Lipocalin 10 offers a binder an awkward mixture at this site: a greasy helical face edged with charges, and next to it a loop with exposed backbone groups. A partner has to cover the hydrocarbon while satisfying the polar atoms it takes away from water.

The target: MKLELALAIALVLAVGSWTQEFFPKEAHALNWGKFSGFWYIIAIATDIQGFLPTKDKRKLGASVVKVHRMGQLRVVIAFSRSQRCQSWEVTLRKNKKKPVFRNTLKGVKAFHVLSTDYSYGLIYLRLGHAGISHKSLLLLNRQNVSSFLSLREFLDTSEILQLSKQAVILPKDASCAHTILP

The starting minibinder, 66 residues long: GIDYEKVAEELKKNGMSPEKLRELLKLMDEQRVLDQLMFVKNKVKNPEIKKLYIKIIREELERFEQ

At the outset, the binder's Met16, Leu21, Leu24, Phe39 and Val40 gathered around the target's Phe148, while its Arg32 and Asp35 met the target loop around Lys172. None of these binders was made or tested, so every structure and binding effect here is a prediction.

## Step 1: E10K, R32E, F39Y

The predicted verdict on E10K, R32E and F39Y was greatly reduced binding. No reliable pose emerged. Glu10 had no stable target contact, and Phe39 had rested on the target's Phe148. Arg32 had hydrogen-bonded to the target's Asn144 and the backbone of Leu170 and Pro171. Glutamate cannot donate such bonds, making it a suspect, though the mutations came together.

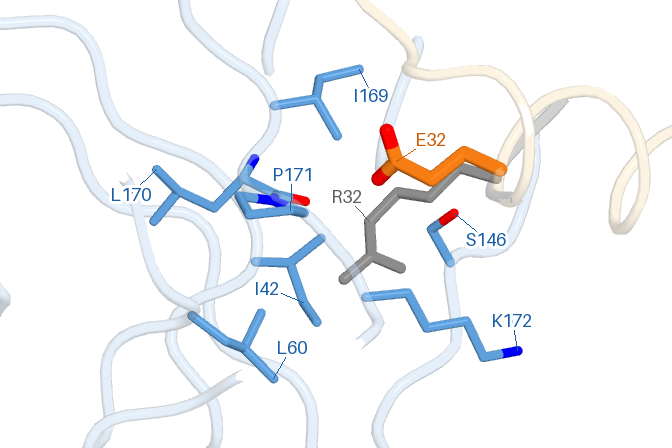
R32E on the earlier pose near Ile42, Leu170, Pro171 and Lys172, with the old side chain gray, the new one orange and target residues blue. These views use one predicted model apiece and draw its polar contacts as dashes; the description keeps to bonds found in a majority of the models.

## Step 2: F39Y

By the model's reckoning, F39Y alone made a stronger binder, which became the incumbent. The pose shifted, and Tyr39 held no lasting contact where phenylalanine had touched the target's Phe148. The contacts do not explain the gain.

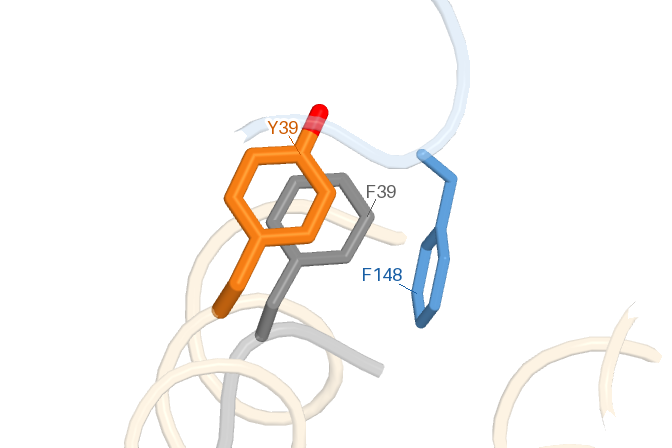
F39Y beside the target's Phe148.

## Step 3: L27T

With L27T installed, the binder was predicted to be far inferior to the incumbent. Leu27, on the binder's second helix, had lain against the target's Leu155 and Ile169; with threonine, the model found no convincing placement. A shorter, more polar side chain probably covered this oily patch poorly.

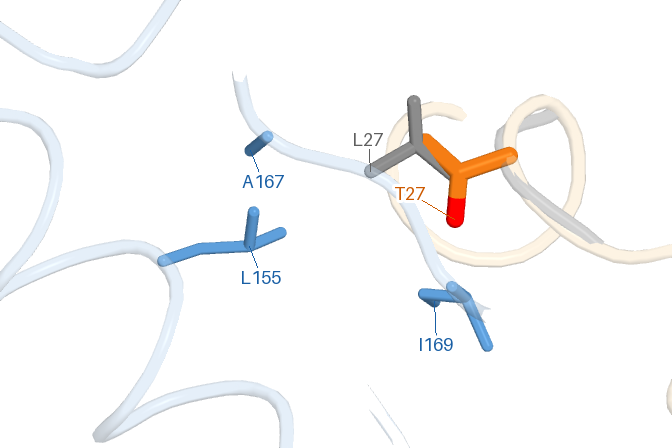
L27T on the earlier pose, with the target's Leu155, Ala167 and Ile169.

## Step 4: L24V, L27T, K55E

For L24V, L27T and K55E, the computed effect was unfavorable. The binder docked differently: position 24 left the target's Leu151 and Leu155 for Leu11 and Val15, and Thr27 found no regular partner. Position 55 stayed out of the interface. Shrinking both leucines may have loosened the original fit.

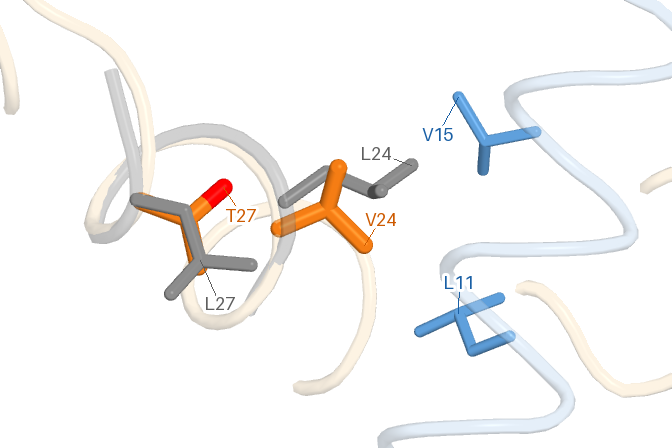
L24V and L27T near the target's Leu11 and Val15, with the old binder overlaid on the new pose.

## Step 5: L24I, L27A, R32A

The verdict on L24I, L27A and R32A was a steep fall in predicted binding. The complex no longer had a dependable pose. The alanines removed both Leu27's hydrophobic bulk and Arg32's hydrogen-bonding group, while isoleucine reshaped the side chain facing the target's Leu151 and Leu155. Their shares cannot be separated.

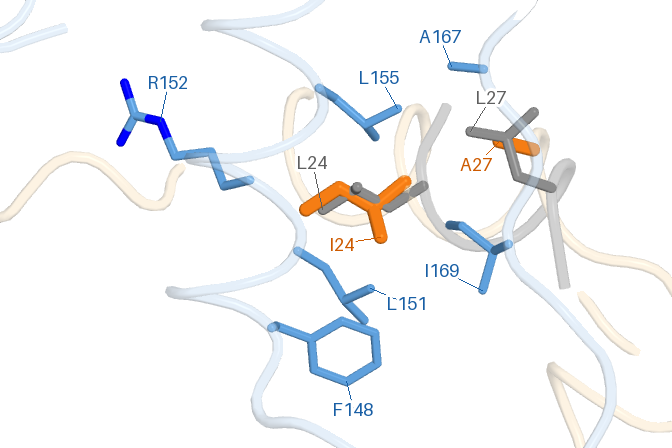
L24I and L27A with the target's Leu151, Leu155 and Ile169.

## Step 6: L27W, R32K, D35E

The model rated the L27W, R32K and D35E variant about as good a binder as the incumbent, which stayed. The pose, however, was different. Trp27 and Lys32 had no persistent contacts, and Glu35 merely grazed the target's His28, whereas Asp35 had formed a salt bridge with Lys172. The tie therefore did not show that these residues could fill the old roles.

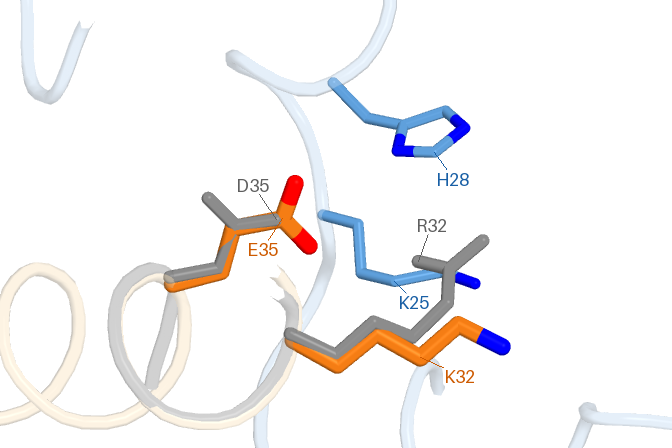
R32K and D35E near the target's Lys25 and His28, with the old binder overlaid on the new pose.

## Step 7: L24Y, M28L, D35G

Carrying L24Y, M28L and D35G, the binder was expected to be much poorer. It could not be placed with confidence. Tyrosine may have crowded the target's Leu151 and Leu155, leucine altered the side chain that had met Ile169, and glycine gave up the salt bridge to Lys172 while possibly destabilizing the binder's third helix.

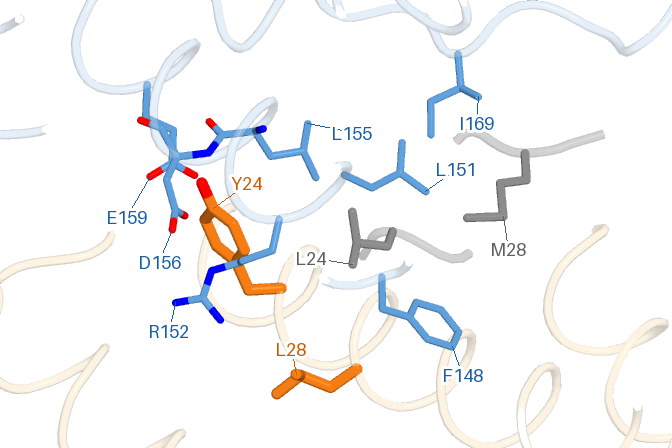
L24Y and M28L on the earlier pose, with the target's Leu151, Leu155 and Ile169.

## Step 8: M16D, K20Y, Q36E

The modelled effect of M16D, K20Y and Q36E was strongly unfavorable. No clear pose survived. Met16 had nestled against the target's Phe148 and Arg152, Lys20 had paired with Asp156 and Glu159, and Gln36 had hydrogen-bonded to the Ser146 backbone. Adding acids near an aromatic ring and removing a complementary charge could each have hurt.

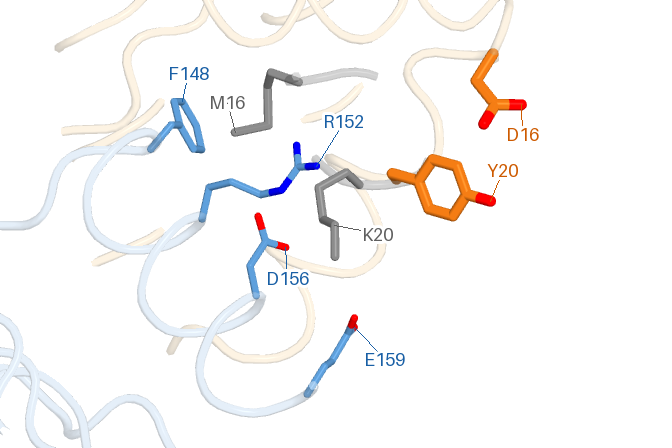
K20Y and M16D on the earlier pose, with the target's Phe148, Arg152, Asp156 and Glu159.

## Step 9: R32K

The computed verdict on R32K alone was sharply reduced binding. Lysine kept the charge, yet the pose became uncertain. Arginine's flat guanidinium group can donate hydrogen bonds in several directions, and that geometry probably mattered for reaching both the target's Asn144 and the Leu170 backbone.

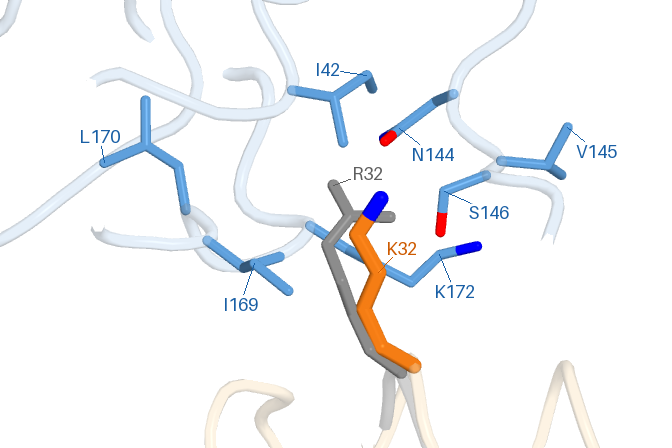
R32K on the earlier pose, with the target's Ile42, Asn144, Leu170 and Lys172.

## Step 10: G15Y

By the model's estimate, G15Y produced a much stronger binder, and it took over as the incumbent. This loop position kept its backbone hydrogen bond to the target's Arg152 and now laid a ring against Phe148. Elsewhere, the binder's Lys13 gained a backbone hydrogen bond to Arg152, Lys20 reached Leu155, and Leu24 reached Ile169. Broader coverage of the greasy face plausibly supplied the gain.

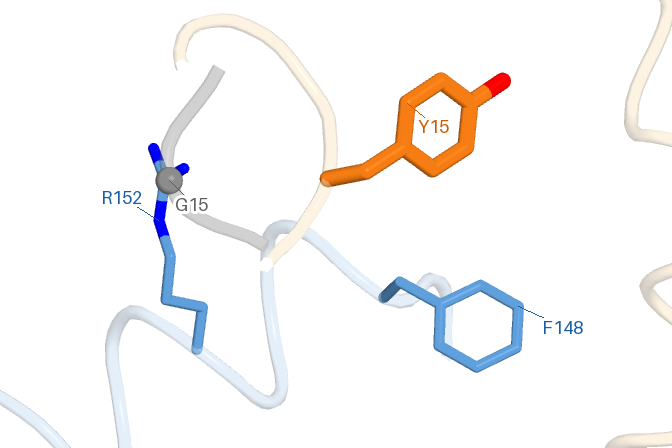
G15Y with the target's Phe148 and Arg152, the old binder overlaid on the new pose.

## Step 11: E23K

With E23K in place, the binder was predicted to be roughly equivalent, and the incumbent remained. A likely repulsion from the target's Glu159 became a salt bridge. But the binder's Lys20 lost its own bridge to Glu159 and its contact with Leu155, so the changes may have cancelled.

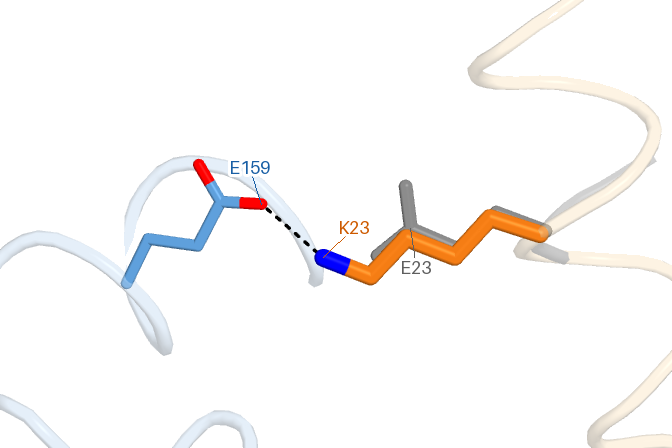
E23K beside the target's Glu159.

## Step 12: R32H

R32H was computed to be highly unfavorable. Histidine only brushed the target's Ile169 and Leu170, and arginine's hydrogen bonds to Asn144 and Leu170 disappeared. Shorter and usually neutral, it apparently could not span the gap between these loops.

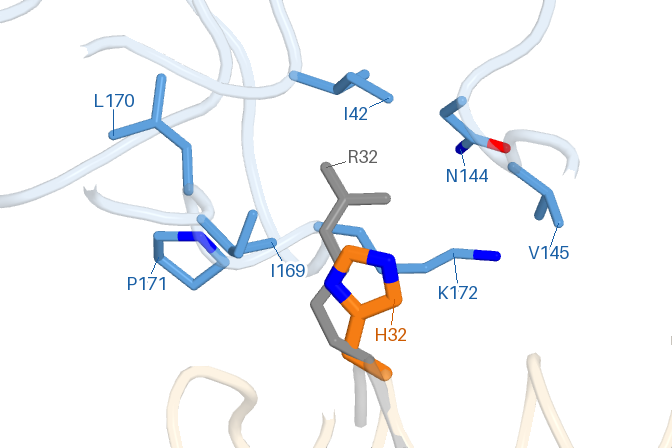
R32H with the target's Asn144, Ile169, Leu170 and Lys172.

## Step 13: N14H

The verdict on N14H was essentially unchanged predicted binding, so it was not kept. Asn14 had skimmed the target's Leu149 and Arg152, and histidine skimmed only Leu149. This binder loop position seemed peripheral.

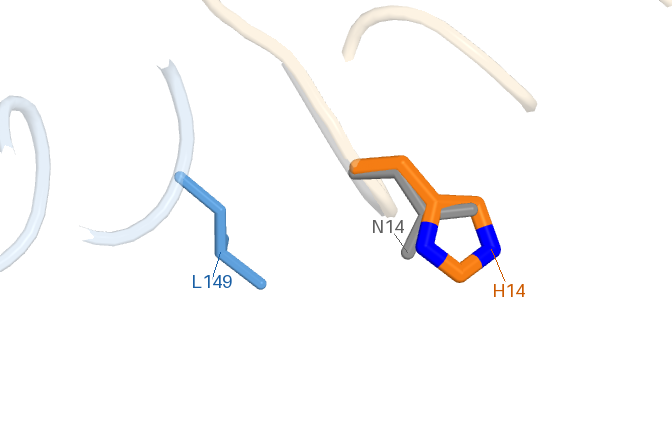
N14H beside the target's Leu149.

## Step 14: K13D, E23K, I49M

The model judged the K13D, E23K and I49M variant a stronger binder, and all three mutations were carried forward. Position 13 traded its backbone hydrogen bond to the target's Arg152 for packing and a backbone-to-backbone bond with Leu149. Lys23 met Leu155 and Glu159, while position 49 remained out of contact.

The binder's Asp29, Arg32 and Tyr39 also gained hydrogen bonds to the target backbone, although Tyr15 left Phe148, Lys20 left Glu159 and Leu24 left Ile169. E23K alone had been neutral, suggesting that the gain needed at least one of its companions.

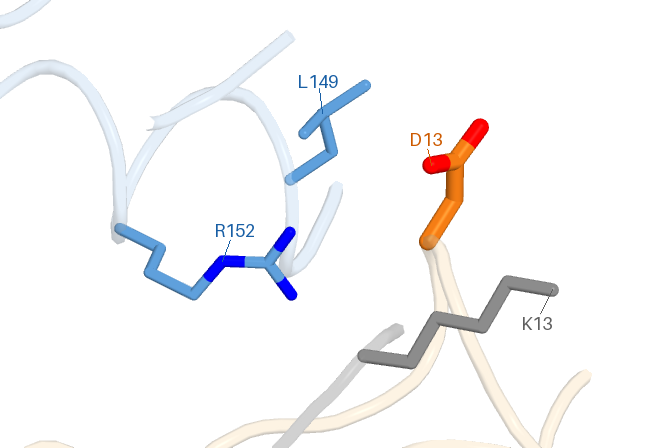
K13D with the target's Leu149 and Arg152, the old binder overlaid on the new pose.

## Step 15: K23M, Q31L, D35E

With K23M, Q31L and D35E, the binder was predicted to be far inferior. No trustworthy pose remained. Methionine could not keep Lys23's salt bridge to the target's Glu159, and the other mutations changed side chains resting on Lys172. Glutamate retained Asp35's charge but may have positioned it poorly; no mutation can be singled out.

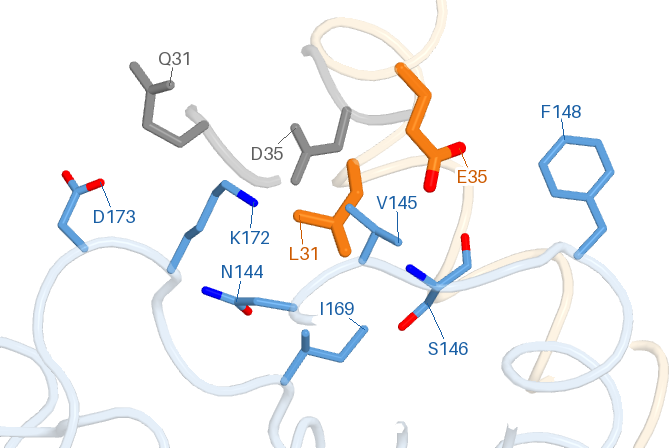
D35E and Q31L on the earlier pose, with the target's Asn144, Lys172 and Asp173.

## What this target wants

The best design came from step 14 and carried K13D, G15Y, E23K, F39Y and I49M. It was predicted to bind far better than the start, with a confidently modelled interface.

Its sequence: GIDYEKVAEELKDNYMSPEKLRKLLKLMDEQRVLDQLMYVKNKVKNPEMKKLYIKIIREELERFEQ

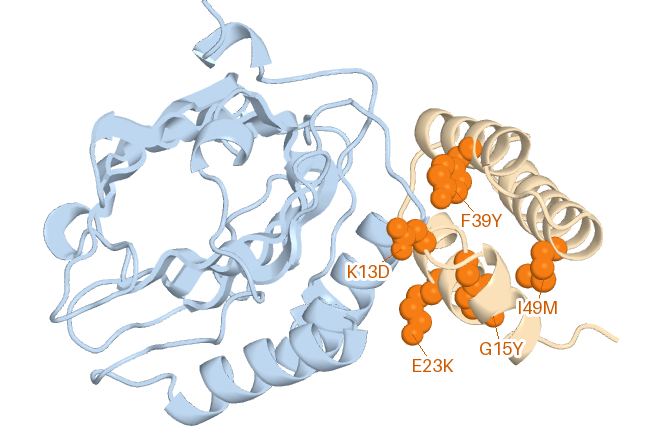
The final complex, with the target pale blue, the binder pale orange and side chains that differ from the start as orange spheres.

The predictions favor a hydrophobic cover over the target's Phe148, Leu151, Leu155 and Ile169, supplied by the binder's Met16, Leu21, Leu24, Leu27, Met28 and Val40. They also favor tyrosine at binder positions 15 and 39. Each helped alone, though Tyr15's ring contact did not last and Tyr39 reached Phe148 only later.

On the polar side, they favor arginine at binder position 32, bonded to the target's Asn144 and the backbone of Leu170 and Pro171. No variant replacing it kept the original binding mode intact. The best model also paired the binder's Asp35 with Lys172, Lys20 with Asp156 and Lys23 with Glu159, though the evidence for these came mostly from combined mutations.

The predictions argue against shrinking Leu27, treating lysine or histidine as a stand-in for Arg32, and assuming that a new salt bridge will help when a neighbor already holds the same partner.